The target is a bacterial DUF2283 domain-containing protein.

Target sequence: MKVHYDEKSDAVYIRLDDKQKIIESKEVESGVILDFDVNGKVIGVEILNVKDRIGSDQLKELKFQVAN

Starting nanobody, numbered sequentially along the chain: DVQLVESGGGLVNPGGSLRLSCAASGRDISKYSTGWFRQAPGKEREFVVAINRKGETVDAVSLEGRFTISRDNAKNTVYLQINSLRPEDTAVYYCASGRHRMLSLLQDEEFYQYWGQGTLVTVSS

Computed backbone of the complex, before any changes:
Amino acid sequence: MKVHYDEKSDAVYIRLDDKQKIIESKEVESGVILDFDVNGKVIGVEILNVKDRIGSDQLKELKFQVAN
Amino acid sequence: DVQLVESGGGLVNPGGSLRLSCAASGRDISKYSTGWFRQAPGKEREFVVAINRKGETVDAVSLEGRFTISRDNAKNTVYLQINSLRPEDTAVYYCASGRHRMLSLLQDEEFYQYWGQGTLVTVSS
């Protein structure tokens, strides 16, 4: 899994599976684009307007936690 | 039925300038991203410049800012301005249309679903 933030675009891209190719992409909500493989699985997510969603103070830190 | 048609290619002298056009049908370019790529004979297709729906742009750093993208939403047309042409700019130039807005993604061919057939630019040596 790869997560990429682009400051110029103020966008995040999350690639869940980088071994499959993107066959189709859909904007499912304003500023949320899903990428699908040939089997219809989501393999990528683009999220726009990230500063408005999470606040600019949080852009330099990612906390990844497994819930128990 | 999205179609992209490039035009404006031809033979130019070194140091000259050229403007290529990408006329789109079946898709409103103001709502999508457009990228320009090129392929020189015997080489892999490479990224040149792109514009997202907000009008933000990204270009290949190796091309030193000589390539500028713009668009005319009323004509549903995207342009590539090429300045200070060099013999190594000889290539077939392609426009492509995609849905993503993140500029770093627009440098990768995988994020473009529709492609034109290309227009040849030849820079004399």

All structures and outcomes here are computed, so every effect on binding is a prediction rather than a measurement.

## Candidate 1

Q: In the binder's CDR3 loop, Arg99 lies against target Ser25 and Lys26, hydrogen-bonding to the Ser25 backbone. Glu110 forms a salt bridge with target Arg15, rests on Ile22 and bonds to its backbone. What happens with Arg99Asp and Glu110Trp?

A: The calculation disfavors the pair, so the starting sequence remains the working design. Asp99 touches only Ser25, and Trp110 lies on target Gln20 and Ile22. Binder Asp108 picks up Arg15, which apparently does not make up for the lost contacts.

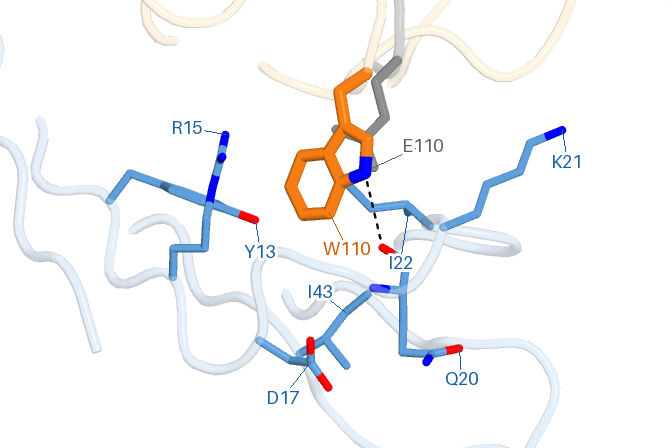
Glu110Trp near target Arg15, Gln20 and Ile22, with the old side chain gray, the new one orange and target residues blue. In every panel, a dashed line is a polar contact in that particular model; the description keeps to bonds found in a majority of the models.

## Candidate 2

Q: Further along CDR3, Ser104 hydrogen-bonds to target His4 and, through its backbone, to Asp6, while Leu105 rests on target Tyr13. How do Ser104Phe and Leu105Phe fare?

A: They are disfavored and set aside. Both rings reach His4, and Phe105 still meets Tyr13, but the His4 hydrogen bond goes and binder His100 leaves target Ile33. The added bulk may shift the loop, though neither swap can be blamed individually.

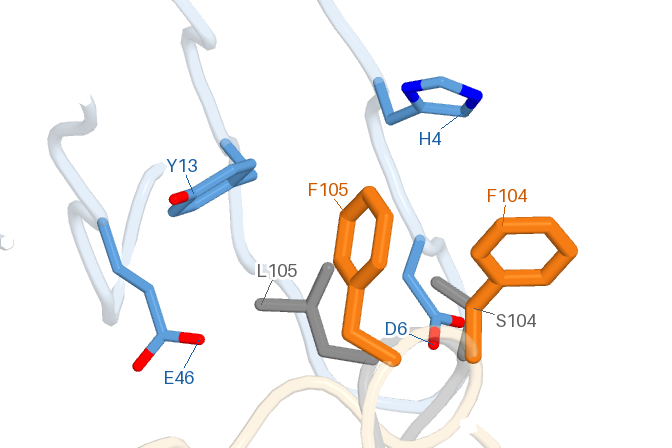
Ser104Phe and Leu105Phe beside target His4, Asp6 and Tyr13.

## Candidate 3

Q: Binder Leu105 offers a nonpolar surface to the ring of target Tyr13. What does Leu105Asp do on its own?

A: This swap is disfavored by the calculation, and leucine stays. Asp105 loses the Tyr13 contact and sits close to target Glu46. Giving up nonpolar packing while bringing negative charges together is the likely cost.

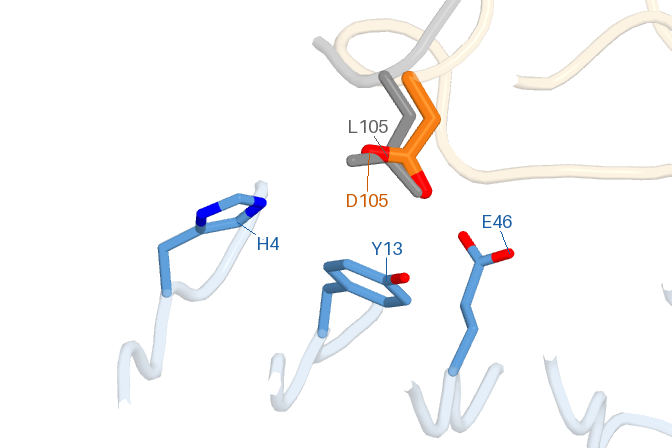
Leu105Asp with target His4, Tyr13 and Glu46.

## Candidate 4

Q: Met102 in CDR3 spreads across target His4, Tyr5, Asp6, Ala11 and Tyr13, and its backbone bonds to Glu46. What should we expect from Met102Thr?

A: The calculation favors it, and Thr102 enters the working design. Threonine covers less of the target, just Asp6 and Ala11, but keeps the backbone bond and adds a side-chain hydrogen bond to Glu46. A short hydroxyl side chain probably suits this spot between acidic residues better than a long, flexible one.

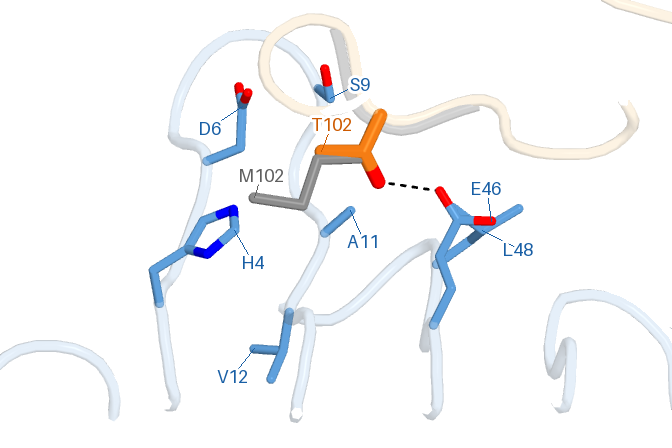
Met102Thr among target Asp6, Ala11 and Glu46.

## Candidate 5

Q: In the binder's CDR2, Glu56 only grazes target Lys8, and the backbone of Thr57 bonds to that same lysine. Do Glu56Ser and Thr57Gln make a difference?

A: The calculation is essentially indifferent, and neither is adopted. Ser56 has no lasting contact, while Gln57 keeps the backbone bond. Little seems to have been at stake, since one contact was marginal and the other does not use the side chain.

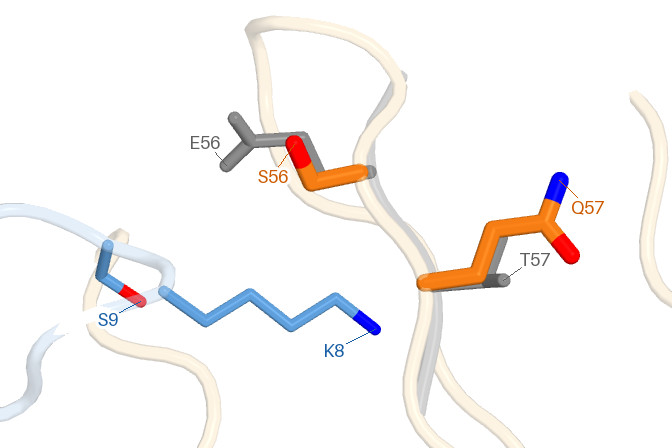
Glu56Ser and Thr57Gln near target Lys8 and Ser9.

## Candidate 6

Q: In the working design, binder Ser104 hydrogen-bonds to target His4 and Asp6, and its backbone also bonds to Asp6. How is Ser104Asp received?

A: It is disfavored, so serine remains. Asp104 retains only the backbone bond. A hydroxyl can donate a hydrogen bond to Asp6, whereas a carboxylate cannot, and placing an acid beside another acid probably adds a penalty.

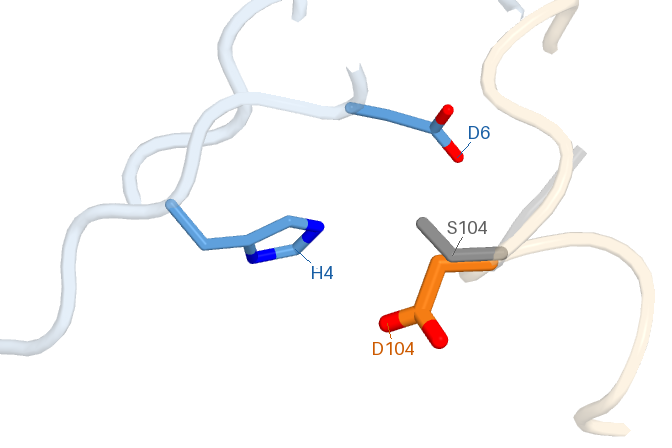
Ser104Asp beside target His4 and Asp6.

## Candidate 7

Q: Binder Leu103 leans on target Lys8 and makes a backbone bond to Ser9. Phe111, late in CDR3, lies against target Tyr13 and Ile22. What follows from Leu103Tyr with Phe111Leu?

A: The calculation strongly disfavors the combination, and both are dropped. The binder can no longer be placed reliably, so there are no new contacts to interpret. Extra bulk at 103, the loss of the ring at 111, or both could be responsible.

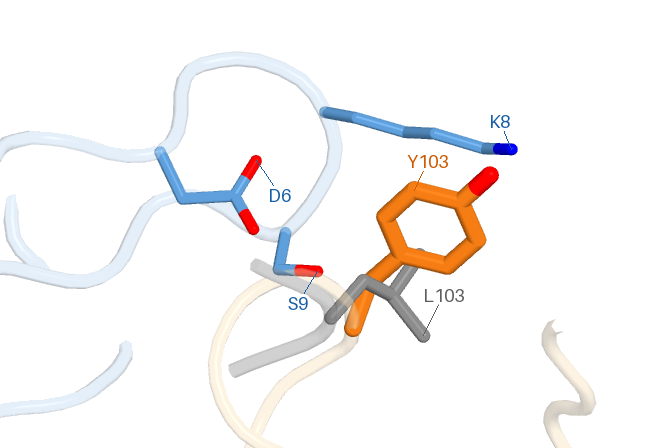
Leu103Tyr with target Asp6, Lys8 and Ser9.

## Candidate 8

Q: Arg101 in CDR3 forms a salt bridge with target Glu27, touches Leu48 and bonds to Glu46 through its backbone. Where does Arg101Val leave us?

A: Valine is favored by the calculation and joins Thr102 in the working design. The salt bridge disappears, the Glu46 bond and Leu48 contact persist, and binder Leu103 now rests on target Ser9. A compact, branched side chain may fit Leu48 well and steady the loop, outweighing an ion pair made by a flexible arginine.

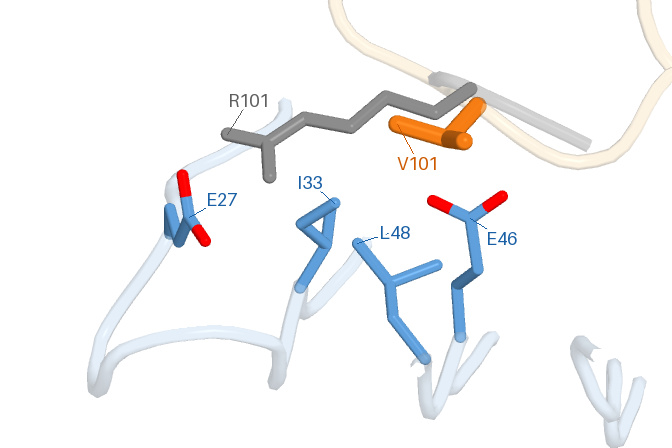
Arg101Val near target Glu27, Glu46 and Leu48.

## Candidate 9

Q: Binder Val101 now sits on target Leu48, with its backbone bonded to Glu46. What about Val101Tyr?

A: The calculation disfavors tyrosine, and valine is kept. Tyr101 makes the same contacts, so these do not explain the difference. A preference for a small side chain would fit all the residues seen here.

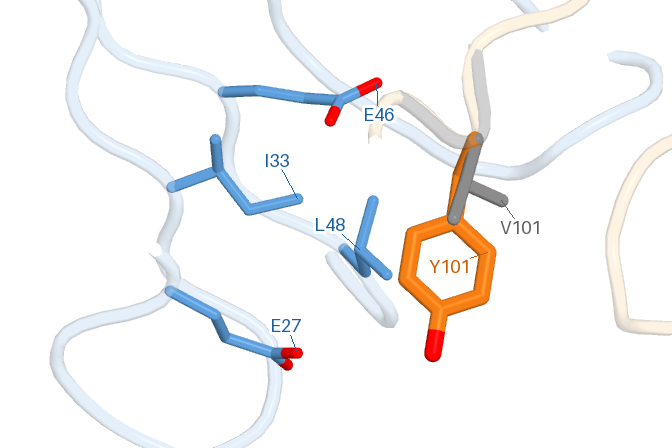
Val101Tyr with target Ile33, Glu46 and Leu48.

## Candidate 10

Q: His100 in CDR3 hydrogen-bonds to target Asp35 and nestles against both Asp35 and Glu46. What is the effect of His100Pro?

A: Proline is disfavored and goes no further. It merely brushes Glu46 and loses Asp35 altogether. With no hydrogen-bond donor and little reach, it seems poorly equipped for this acidic patch.

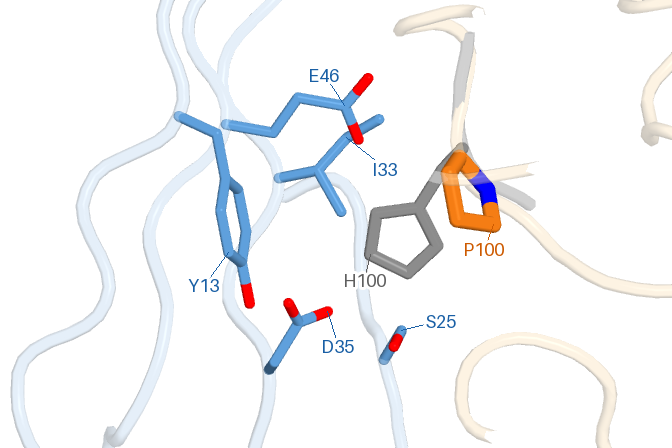
His100Pro near target Asp35 and Glu46.

## Candidate 11

Q: Binder Glu56 skims target Lys8 and Ser9, while Arg99 lies on target Ser25 and Lys26 and bonds to the Ser25 backbone. How do Glu56Ile and Arg99Leu turn out?

A: Together they are favored, and both pass into the working design. Ile56 settles against Lys8 and Ser9. Leu99 gives up the hydrogen bond but adds target Ile33 to its contacts. In CDR2, Asn52 gains a bond to Ser9, and Lys54 bonds to the Ser9 backbone and to target Asn49, although binder Leu103 loses its Ser9 bond. Better nonpolar packing and a more engaged CDR2 plausibly explain the gain, but the credit cannot be divided between the swaps.

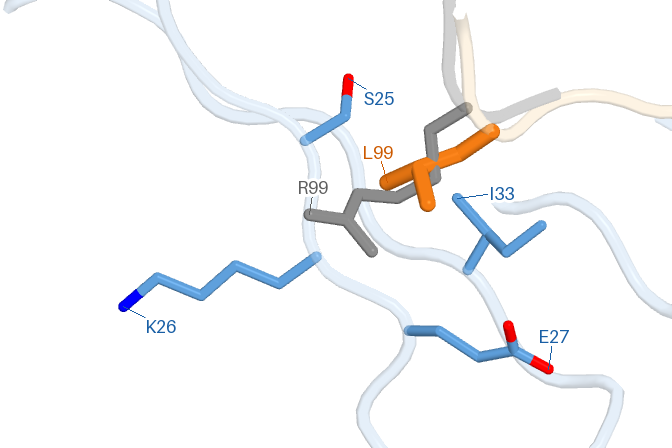
Arg99Leu with target Ser25, Lys26 and Ile33.

## Candidate 12

Q: Binder Thr102 touches target Asp6 and bonds to Glu46 through both side chain and backbone, while Leu105 rests on target Tyr13. What comes of Thr102Lys and Leu105Lys?

A: This candidate is heavily disfavored, leaving the working design unchanged. Lys102 stretches across target His4, Asp6, Ala11, Val12 and Tyr13 but lacks the side-chain bond to Glu46. Lys105 still touches Tyr13, and binder Asn52 lets go of target Ser9. Neither lysine forms a salt bridge, so the pair may be burying charge without compensation.

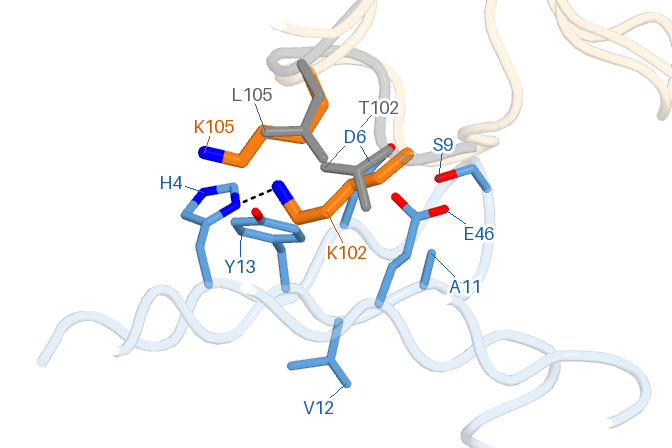
Thr102Lys and Leu105Lys among target Asp6, Tyr13 and Glu46.

## Candidate 13

Q: Binder Asn52 hydrogen-bonds to target Ser9. Leu103 lies against target Asp6 and Lys8, with a backbone bond to Asp6. How does the calculation treat Asn52Lys with Leu103Tyr?

A: It disfavors them by a wide margin, and neither is kept. Lys52 scarcely reaches Ser9, and Tyr103 stays on Lys8 while its backbone bond moves to Ser9. Binder Lys54 loses its hydrogen bonds, and Ile56 leaves Lys8. The larger residues may push CDR2 away from this target loop. Tyr103 has now appeared in two strongly disfavored pairs, but never alone.

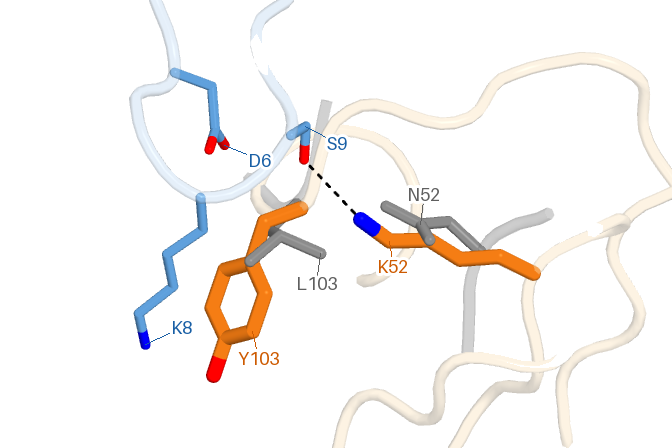
Asn52Lys and Leu103Tyr around target Asp6, Lys8 and Ser9.

## Candidate 14

Q: Binder His100 now fits against target Ile33 and Glu46 while hydrogen-bonding to Asp35. What does His100Lys bring?

A: Lysine is disfavored by the calculation, so histidine stays. Lys100 forms a salt bridge with Asp35 and touches target Tyr13 and Glu46, but it loses Ile33. Complementary charge is apparently not enough, and the shape of the histidine ring may matter too.

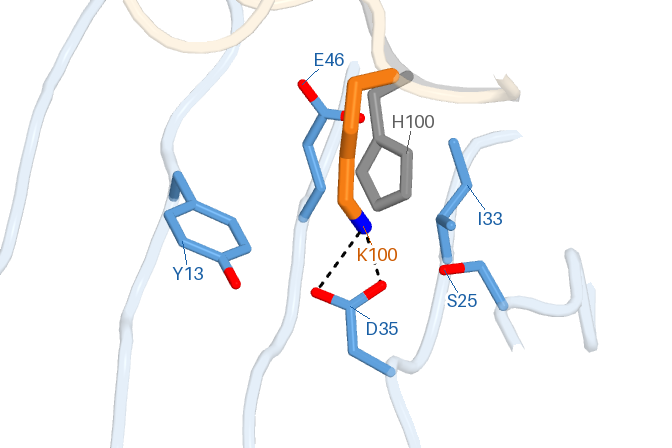
His100Lys with target Tyr13, Ile33, Asp35 and Glu46.

## Candidate 15

Q: Starting again from binder His100, which contacts target Ile33, Asp35 and Glu46, what happens with His100Asp?

A: The calculation comes down strongly against it, and the swap is discarded. No dependable arrangement of the complex emerges. A reasonable inference is that an acid here is repelled by Asp35 and Glu46.

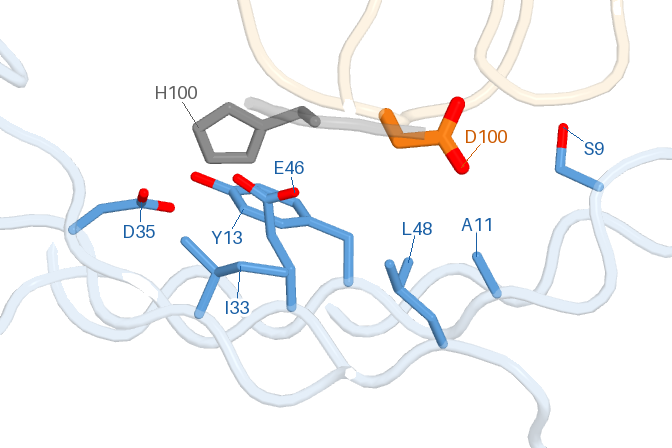
His100Asp with target Ile33, Asp35 and Glu46.

## Candidate 16

Q: Binder Phe111 bridges target Tyr13 and Ile22. How does Phe111Lys compare?

A: It is disfavored, and phenylalanine is retained. Lys111 still touches Ile22, but it loses Tyr13 and brings its positive charge near target Arg15. Lost aromatic packing and repulsion probably outweigh the hydrogen bonds gained from binder His100 to target Glu46 and from binder Val101 to target Ser9.

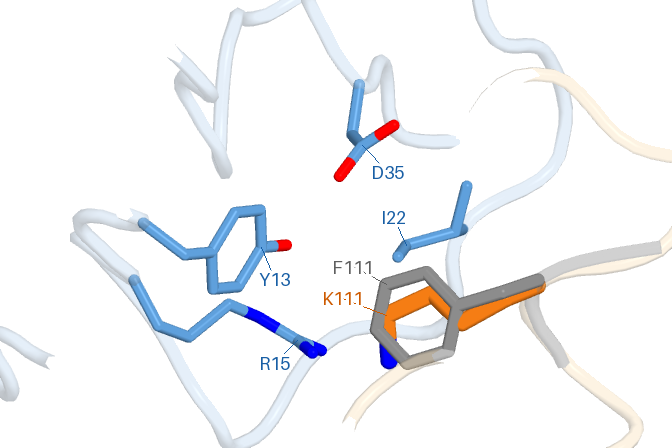
Phe111Lys beside target Tyr13, Arg15 and Ile22.

## Candidate 17

Q: Binder His100 bonds to target Asp35 and lies on Ile33 and Glu46, while Leu105 meets target Tyr13. What is the verdict on His100Gln with Leu105Phe?

A: The pair is sharply disfavored and is not carried forward. Gln100 bonds to target Ser25 and Asp35 and touches Glu46, but misses Ile33. Phe105 stays on Tyr13, while binder Ile56 slips off target Lys8. These modest changes do not fully explain so large a drop, and neither swap has been tested alone.

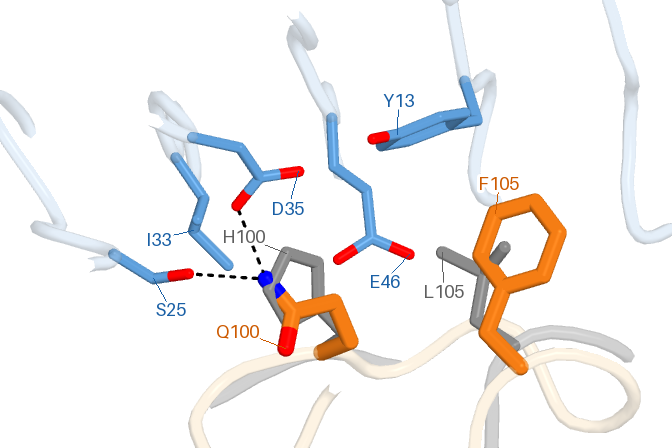
His100Gln and Leu105Phe with target Tyr13, Ser25, Asp35 and Glu46.

## Candidate 18

Q: Arg53 in CDR2 forms a salt bridge with target Glu27, and binder Phe111 covers target Tyr13 and Ile22. What do Arg53Leu and Phe111Pro do?

A: The calculation strongly disfavors them, and the working design stands. Leu53 only grazes target Leu48, and Pro111 makes no consistent contact. Hydrogen bonds rearrange elsewhere, with binder Asn52 and Lys54 both releasing target Ser9. Removing a salt bridge and an aromatic contact together likely loosens both loops.

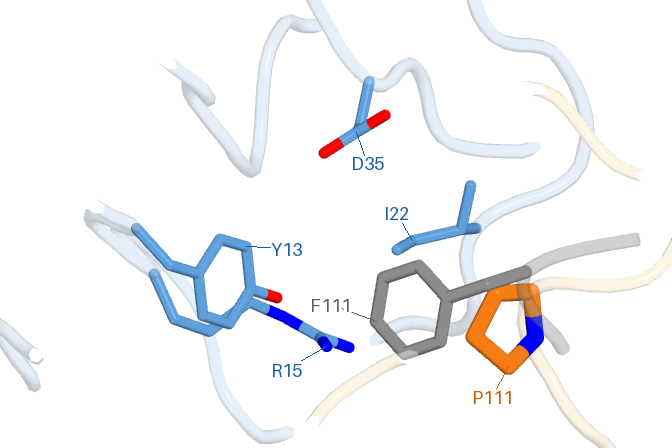
Phe111Pro near target Tyr13, Arg15 and Ile22.

## Candidate 19

Q: Binder Ser104 hydrogen-bonds to target His4 in the working design. What changes with Ser104Thr?

A: The calculation has no real preference, and serine is left in place. Thr104 makes only faint contact with His4, so that hydrogen bond appears dispensable. This suggests that the earlier trouble with aspartate came more from its charge than from losing this bond.

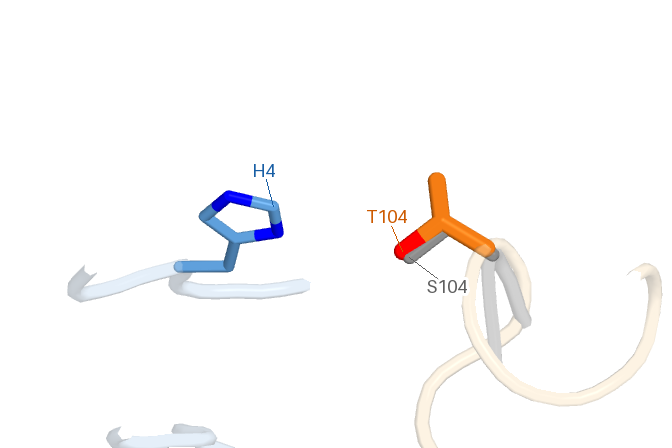
Ser104Thr beside target His4.

## The resulting design

The best design overall carries Glu56Ile, Arg99Leu, Arg101Val and Met102Thr. The calculation strongly favors it over the starting nanobody and models its interface with confidence.

Final sequence: DVQLVESGGGLVNPGGSLRLSCAASGRDISKYSTGWFRQAPGKEREFVVAINRKGITVDAVSLEGRFTISRDNAKNTVYLQINSLRPEDTAVYYCASGLHVTLSLLQDEEFYQYWGQGTLVTVSS

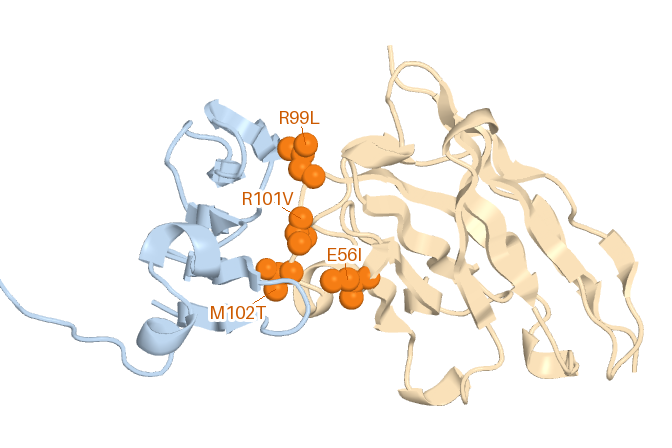
The whole final complex, with the target pale blue, the binder pale orange and the side chains that differ from the start as orange spheres.

## What this target wants

The predictions favor an interface carried by binder positions 99 to 105 and by Phe111, all in CDR3. Histidine is preferred at 100, where it bonds to target Asp35 and lies against Ile33 and Glu46. Position 101 prefers a compact nonpolar residue on target Leu48, and 102 a short hydroxyl side chain that bonds to target Glu46. Position 104 accepts serine or threonine. Nonpolar groups suit target Tyr13 and Ile22, supplied by binder Leu105 and Phe111.

Leu99, reaching target Ile33, and Ile56, against target Lys8 and Ser9, are favored as a pair. The modelled complex also includes binder Leu103 on target Asp6 and Lys8, hydrogen bonds from binder Asn52 and Lys54 around target Ser9, and salt bridges from binder Arg53 to target Glu27 and binder Glu110 to target Arg15. The individual worth of these contacts is untested.

The predictions argue against acids at binder positions 100, 104 and 105, close to the target's own acids, and against a positive charge at 111, beside target Arg15. Added bulk across positions 101 to 105 also tends to be disfavored, though mostly in paired swaps. On this surface, a close-fitting side chain is often predicted to do more than a salt bridge or a wider spread of contacts.